# Antibody Fv design against the YlxR domain-containing protein

The target is the YlxR domain-containing protein from Bacillota.

Target sequence: MKEKPLRLDCVNNIRKEKDSLLRIVLTPSGTVEVDPTGKMNGRGAYLTPDTQTLEKAIKTKRLEKTLGVVIDEKVYQKIRRYLVD

Starting Fv, numbered sequentially along each of VH and VL: VH: EVQLQESGPSLVKPSQTLSLTCSVTGDSISSHDLSWIRKFPGNKLEYMGYIIEGGRVSYHPSLKSRISITRDTSKNQYYLQLNSVTTEDTATYYCASNTLDVWGAGTTVTVSS VL: DIVLTQSPATLSVTPGDSVSLSCRASQSISKYLHWYQQKSHESPRLLIKYASELQSGIPSRFSGSGSGTDFTLSINSVETEDFGMYFCQQEYRNPLTFGGGTKLEIK

Modelled complex:
């Protein structure tokens, strides 16, 4: 009955529990934001919040491809502050 | 104005648990991060770990087996628990928040028999 | 762990001198390096984020440069309130780490 929601880690191409992922959102106003609670309106992409995954995301531009937008360096700097383990 | 203040015992015996509180005034903690950092005698700093908004934590690997960082949003407080302390845990302990851009004043804890 | 090595350990200067403090990382950390000042009996104070971004309220005589493994904090014309400890801190990879510090003291 109680199933934990899964989301795709768009960087590693693996489905994981939503609670283990960090959401990045393209808001209706066209800004890219970090959404640590998962409650912001907009089109979301998820990644595992560790250094290896973030560096892969930067190198491959996977978040940009998933969201369909160029992502400013300041957004990647903000994501880095939300890494865990 | 947002302020952080550490509180807890100034003296803890070896093998006991060190428990510290970081009290926040001037803003709600529900949308903020909190880090625990300590300064050893000799001016060495160690980033012990942090809790981000949403409640997830990251710990220094050398502390992971005995550290806990938690929060209570209803009390507007963060907590550090460090189990099984030794004299090497003697330090000044700080709480700090990057999203609030503020540090607490620090609290000195001595671990001694 | 990423080790940050600060040099010199102590720097003795006269007010008005210009100085540079070094921080070297054991591996590339891109620009994810921050600088803190800590005076006696005070909490650390953030001066510079991301190698070169001067923080609000910090005097313009402070500046930062570098990327990769070699970073520099520069103080143009040291003032008496600048004496104290300076630490670099990396935010590239957990665990987050600090350098051993440089003490800036009056000659």
């Amino acid at each position: 009955m109680k199933e934990k929601p899964l989301r795709l880690d768009c960087v590693n191409n693996i489905r994981k529990e939503k609670d283990s992922l960090l959401r990045i959102v393209l808001t209706p106003s066209g800004t890219v934001e970090v959404d640590p609670t998962g409650k912001m309106n907009g089109r979301g992409a998820y990644l595992t919040p560790d250094t290896q995954t973030l560096e892969k995301a930067i190198k491959t531009k996977r978040l940009e491809k998933t969201l369909g937008v160029v992502i400013d360096e300041k957004v990647y700097q903000k994501i880095r502050r939300y890494l865990v383990d | 104005e947002v302020q952080l203040q550490e509180s807890g015992p100034s003296l803890v015996k070896p093998s006991q648990t060190l428990s510290l509180t970081c009290s926040v005034t001037g803003d709600s903690i529900s949308s903020h991060d909190l880090s625990w950092i300590r300064k050893f005698p000799g001016n060495k700093l160690e980033y012990m770990g942090y809790i981000i908004e949403g409640g997830r934590v990251s710990y220094h690997p050398s502390l992971k087996s005995r550290i806990s960082i938690t929060r209570d949003t209803s009390k507007n407080q963060y907590y550090l628990q460090l189990n099984s302390v030794t004299t090497e845990d003697t330090a000044t302990y700080y709480c700090a928040s990057n999203t609030l851009d503020v540090w607490g004043a620090g609290t000195t804890v001595t671990v001694s028999s | 762990d990423i080790v940050l090595t600060q040099s010199p350990a102590t720097l003795s200067v006269t007010p008005g001198d210009s100085v540079s403090l070094s921080c070297r990382a054991s591996q590339s950390i891109s620009k994810y390096l921050h600088w803190y000042q800590q005076k006696s009996h005070e909490s650390p104070r953030l001066l510079i984020k991301y190698a070169s971004e001067l923080q609000s309220g910090i005097p313009s005589r402070f500046s930062g440069s570098g990327s990769g493994t070699d970073f520099t904090l520069s103080i143009n014309s040291v003032e008496t309130e600048d004496f104290g400890m300076y630490f670099c801190q990396q935010e590239y990879r957990n665990p987050l780490t600090f350098g051993g510090g440089t003490k800036l003291e009056i000659k």

All structures and binding outcomes described here are computed predictions, not measurements.

1. VH N98->L scores below the starting design, which serves as the first reference. N98, in CDR-H3, has no consistent contact with the target, and the leucine mutant cannot be placed on the target with confidence. No lost contact explains this, though the polar side chain may matter to the shape of the loop.

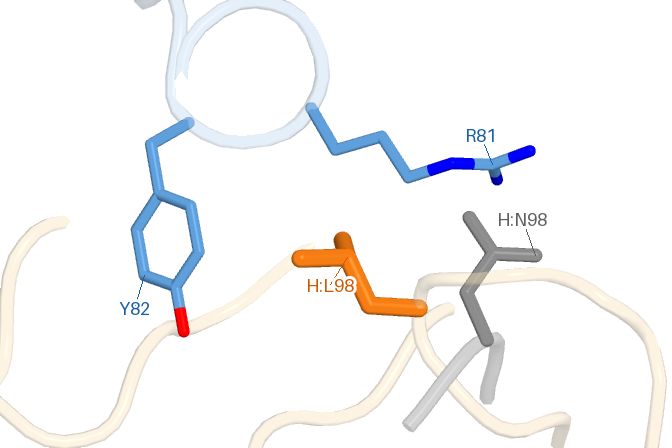
VH N98->L beside target R81 and Y82, with the old side chain in gray, the new one in orange and target residues in blue. In every panel, a dashed line is a polar contact in that particular model; a bond that most other predictions lack is treated as absent in the text.

2. With VH S58->E, predicted affinity decreases. This CDR-H2 serine rests against target V84, and the mutant has no reliable binding pose. Glutamate may be too long and charged for a spot beside a valine and close to the acidic target D85.

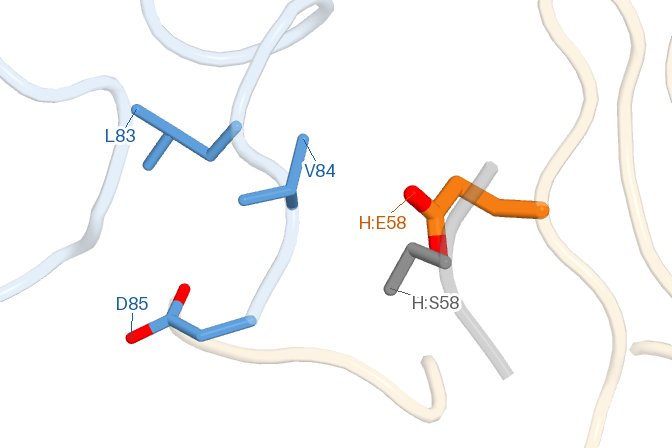
VH S58->E with target L83, V84 and D85.

3. VL E91->W and VL N94->R, both in CDR-L3, are together predicted to stabilize the complex. E91 lies against target R81, while the larger tryptophan covers R80 as well. N94 only grazes the target, whereas arginine lies along target L83 and D85 and hydrogen bonds to the backbone of R80 and L83. Elsewhere, VL Y32 loses contact with target Q77, VL R93 leaves target T51, and VL K49 no longer sits near the like charge of target R81. Arginine's reach and hydrogen bond donors plausibly suit the end of the target helix, but this mutant alone cannot divide the credit. It becomes the reference.

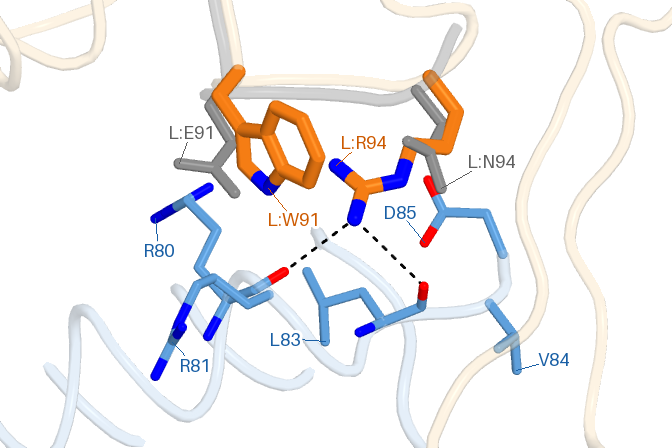
VL E91->W and VL N94->R with target R80, R81, L83, V84 and D85.

4. VL Y92->Q is expected to be a much weaker binder. The CDR-L3 tyrosine packs against target E55 and R80, and its backbone hydrogen bonds to R80. With glutamine, the pose is uncertain. The same backbone groups remain available, so the likely loss is the broad aromatic surface.

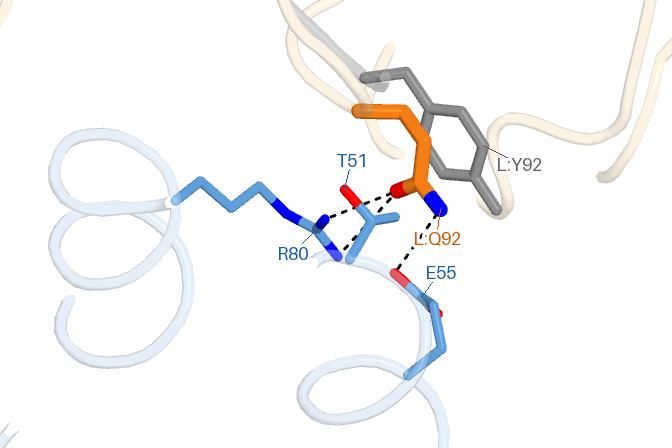
VL Y92->Q with target T51, E55 and R80.

5. Predicted affinity falls sharply when VH N98->Y is combined with VH T99->D. Both CDR-H3 residues only brush target R81 in the reference. A ring and an acid could each pair with arginine in principle, yet no dependable complex emerges, and either change could be responsible.

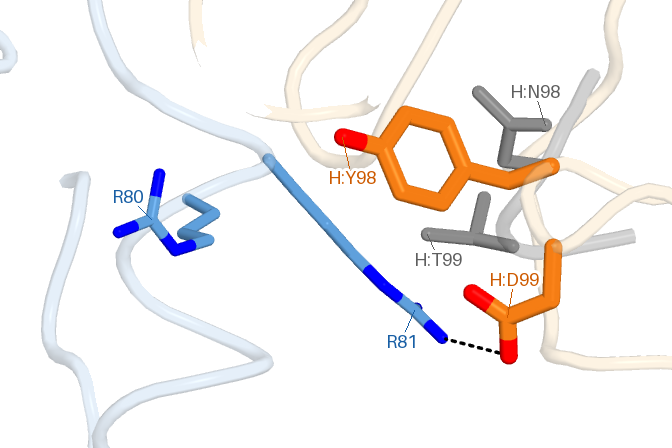
VH N98->Y and VH T99->D with target R80 and R81.

6. VH N98->F scores far below the reference. The asparagine's marginal contact with target R81 gives way to an unresolved pose. Taken with the leucine and tyrosine mutants, this suggests that the position accommodates bulky, less polar side chains poorly.

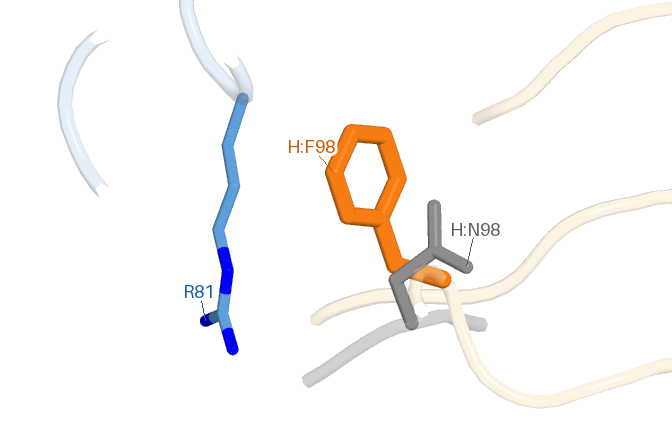
VH N98->F with target R81.

7. For VH E53->P, predicted affinity rises substantially. In the reference, this CDR-H2 glutamate touches only target P36, while proline packs against both P36 and Y82. VL R94 also shifts, giving up its hydrogen bond to the backbone of target R80 and gaining packing and a backbone hydrogen bond at V84. A compact, uncharged ring probably suits the P36 and Y82 surface, and it may also stiffen CDR-H2 in a useful shape. This mutant is the new reference.

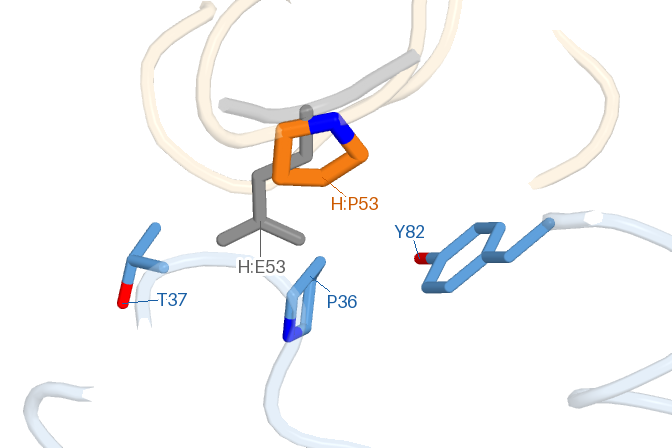
VH E53->P with target P36, T37 and Y82.

8. VH P53->V is predicted to destabilize the complex strongly. Valine still meets target P36 and Y82, and contacts even appear between VH S58 and target V84 and between VL R93 and target T51. The contacts do not explain the drop, which may point to a role for proline's constrained backbone.

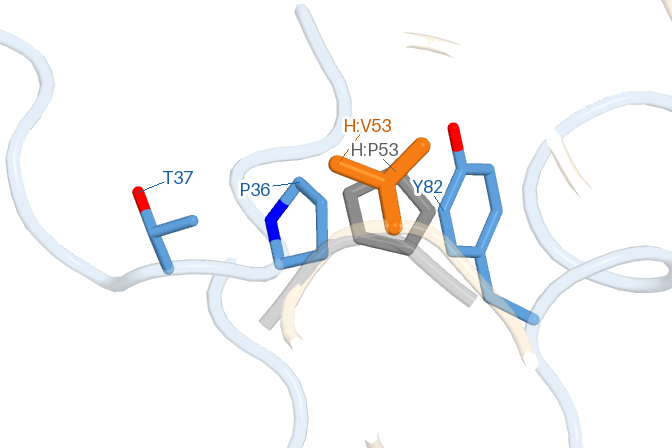
VH P53->V with target P36, T37 and Y82.

9. VH Y59->Q scores about level with the reference. The backbone of this CDR-H2 tyrosine hydrogen bonds to target D85, whereas glutamine has no lasting target contact. Neither that bond nor the ring appears to contribute much. The reference keeps Y59.

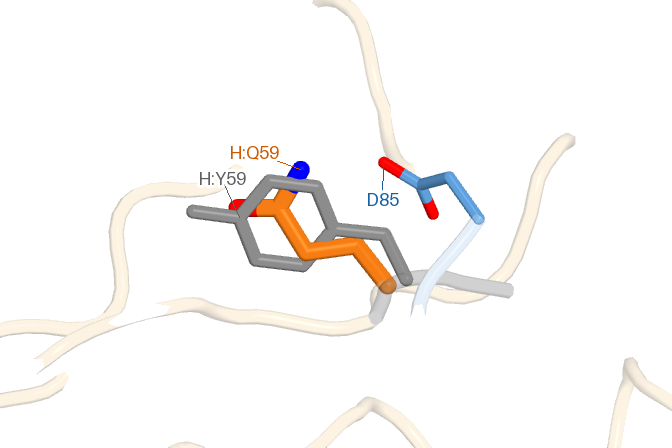
VH Y59->Q with target D85.

10. A large decrease in predicted affinity follows VH G54->E. The glycine, next to P53 in CDR-H2, makes only glancing contact with target T37, and the mutant has no well-defined pose. There may be no room for a side chain, or the turn may need a backbone conformation that favors glycine.

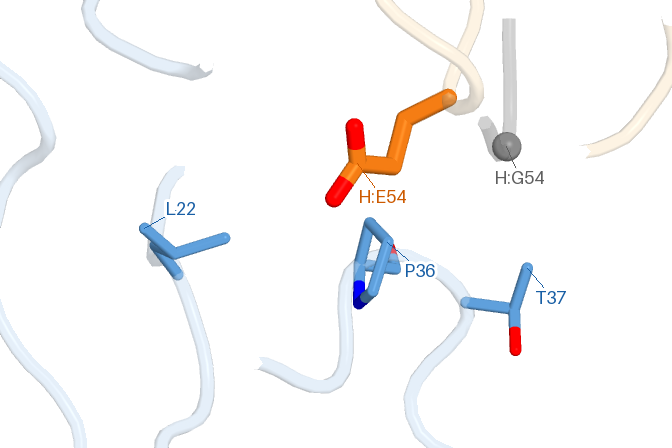
VH G54->E with target L22, P36 and T37.

11. The mutant with VH R56->I and VL R94->S is expected to bind far more weakly. In the reference, VH R56 in CDR-H2 hydrogen bonds to the backbone of target D19 and L21. VL R94 packs against target L83 and V84, hydrogen bonds to the V84 backbone and forms a salt bridge with D85. Isoleucine's side chain cannot hydrogen bond and serine is much shorter than arginine, so either could account for the lack of a convincing pose.

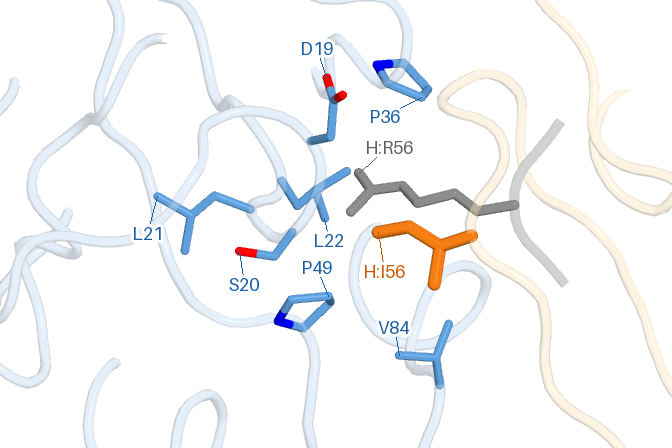
VH R56->I with target D19, S20, L21, L22, P36, P49 and V84.

12. VH Y50->W scores well below the reference. This CDR-H2 tyrosine hydrogen bonds to the backbone of target L83, and the tryptophan mutant cannot be positioned reliably. Tryptophan is also aromatic, but it is wider and lacks the hydroxyl, so it probably cannot reproduce that geometry.

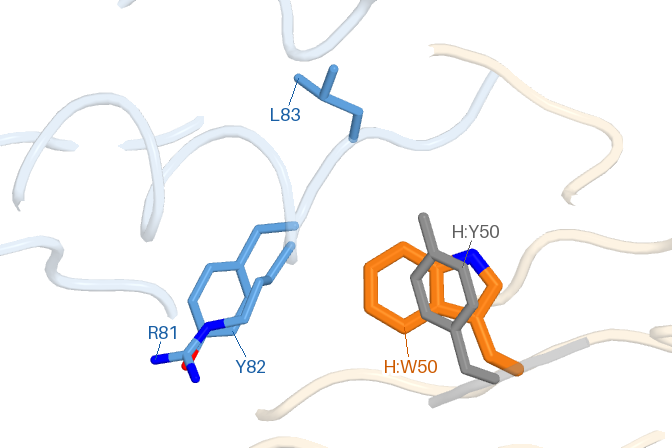
VH Y50->W with target R81, Y82 and L83.

13. With VH R56->W, predicted affinity falls steeply. Tryptophan keeps the hydrogen bond to the backbone of target D19 and spreads over D19, S20, L21, L22, P49 and V84, but the bond to the L21 backbone is gone. The site seems to favor arginine's charged, hydrogen-bonding tip over extra packing.

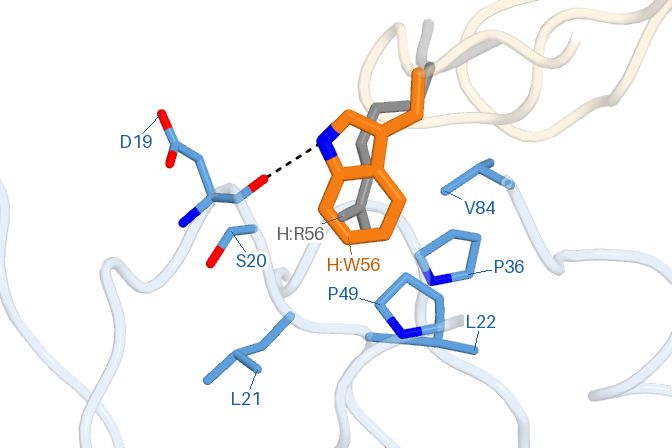
VH R56->W with target D19, S20, L21, L22, P36, P49 and V84.

14. VH I52->D is predicted to destabilize the complex severely. The CDR-H2 isoleucine nestles against target Y82 and V84, and aspartate leaves the pose in doubt. The likely cost is losing hydrophobic packing while putting a charge against a nonpolar surface.

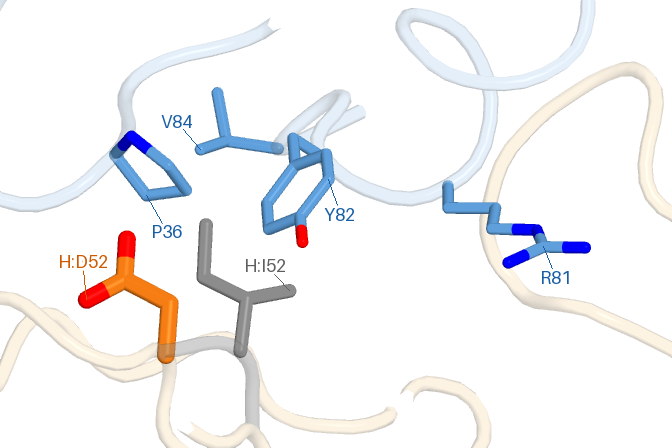
VH I52->D with target P36, R81, Y82 and V84.

15. VH N98->D together with VL R94->A scores far below the reference. Aspartate turns a faint contact with target R81 into packing and a salt bridge. Alanine only touches target D85, losing the arginine's salt bridge there, its packing on L83 and V84 and its hydrogen bond to the V84 backbone. Those losses plausibly outweigh the new ion pair, although neither change is tested alone.

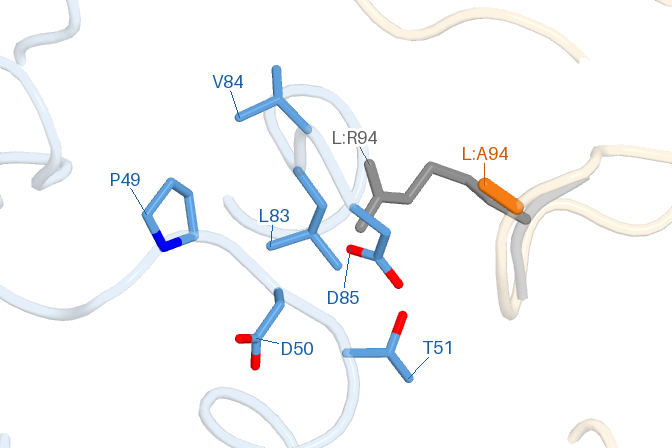
VL R94->A with target P49, D50, T51, L83, V84 and D85.

16. VH P53->D is expected to be a considerably weaker binder. Aspartate touches target T37 in place of P36 and Y82. VH T99 gains contact with target R81, but VL R94 loses its salt bridge to target D85. Like the original glutamate, this acid seems a poor match for the P36 and Y82 surface, and it lacks proline's rigidity.

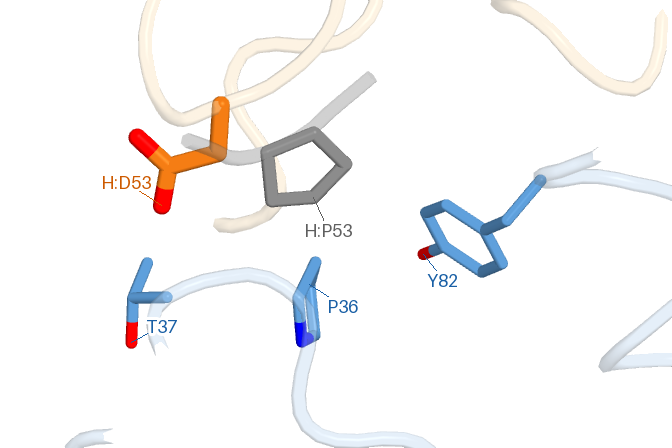
VH P53->D with target P36, T37 and Y82.

17. Predicted affinity decreases greatly with VH P53->I. Isoleucine retains the packing against target P36 and Y82. VH R56 gains packing and a backbone hydrogen bond at target S20, and VH S58 meets target V84, while VL R94 loses its hydrogen bond to the V84 backbone. As with valine, hydrophobic contact alone does not seem to replace proline's shape.

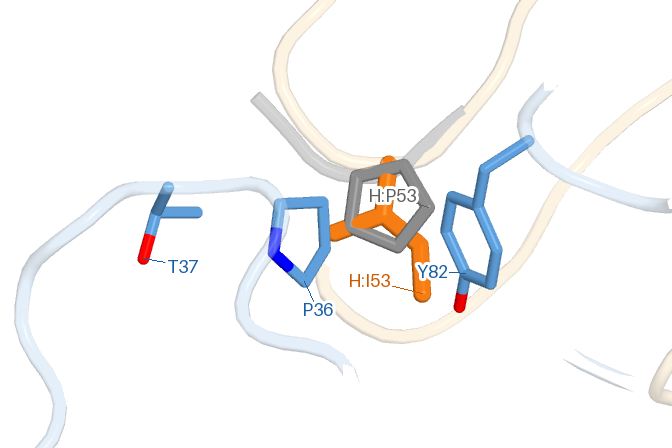
VH P53->I with target P36, T37 and Y82.

18. VL W91->E, which restores the starting residue, scores above the reference. Tryptophan lies against target R81, and glutamate lies against R80. An acid may suit these arginines better, although no salt bridge is modelled. Since tryptophan is unfavorable here, the gain in mutant 3 probably comes from VL N94->R. This mutant becomes the reference.

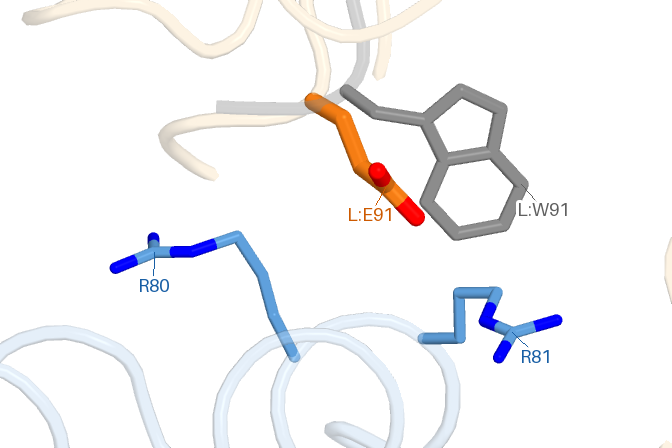
VL W91->E with target R80 and R81.

Mutant 18 is the best design overall. It differs from the start only by VH E53->P and VL N94->R, scores far above it and has a confidently predicted interface.

Final Fv: VH: EVQLQESGPSLVKPSQTLSLTCSVTGDSISSHDLSWIRKFPGNKLEYMGYIIPGGRVSYHPSLKSRISITRDTSKNQYYLQLNSVTTEDTATYYCASNTLDVWGAGTTVTVSS VL: DIVLTQSPATLSVTPGDSVSLSCRASQSISKYLHWYQQKSHESPRLLIKYASELQSGIPSRFSGSGSGTDFTLSINSVETEDFGMYFCQQEYRRPLTFGGGTKLEIK

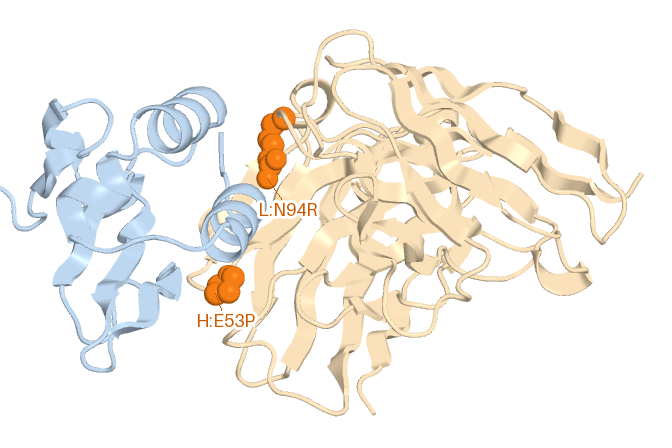
The final complex, with the target in pale blue, the Fv in pale orange and side chains that differ from the start as orange spheres.

The predictions favor a binder that holds target R80 through V84 between CDR-H2 and CDR-L3. In VH, that means hydrophobic I52 against target Y82 and V84, and proline specifically at 53 against target P36 and Y82. Glycine is preferred at VH 54 and serine over glutamate at VH 58. Exposed target backbone calls for well-placed hydrogen bonding groups: VH Y50 for L83, VH R56 for D19 and L21, and VL R94 for R80, with R94 also packing on L83. VL Y92 supplies a ring against target E55, and glutamate is favored over tryptophan at VL 91. The final model also pairs VL K31 with target E73 and VL E53 with target K74, and packs VL Y32 and Y50 against target R80 and Q77, though none of these positions is varied.

The predictions argue against acids at VH 52, 53, 54 and 58, bulky side chains at VH 98, and tryptophan at VH 50 or 56. Both mutants that remove VL R94 also fare badly, each with a second change. Extra contact area alone is a poor guide to predicted affinity on this target.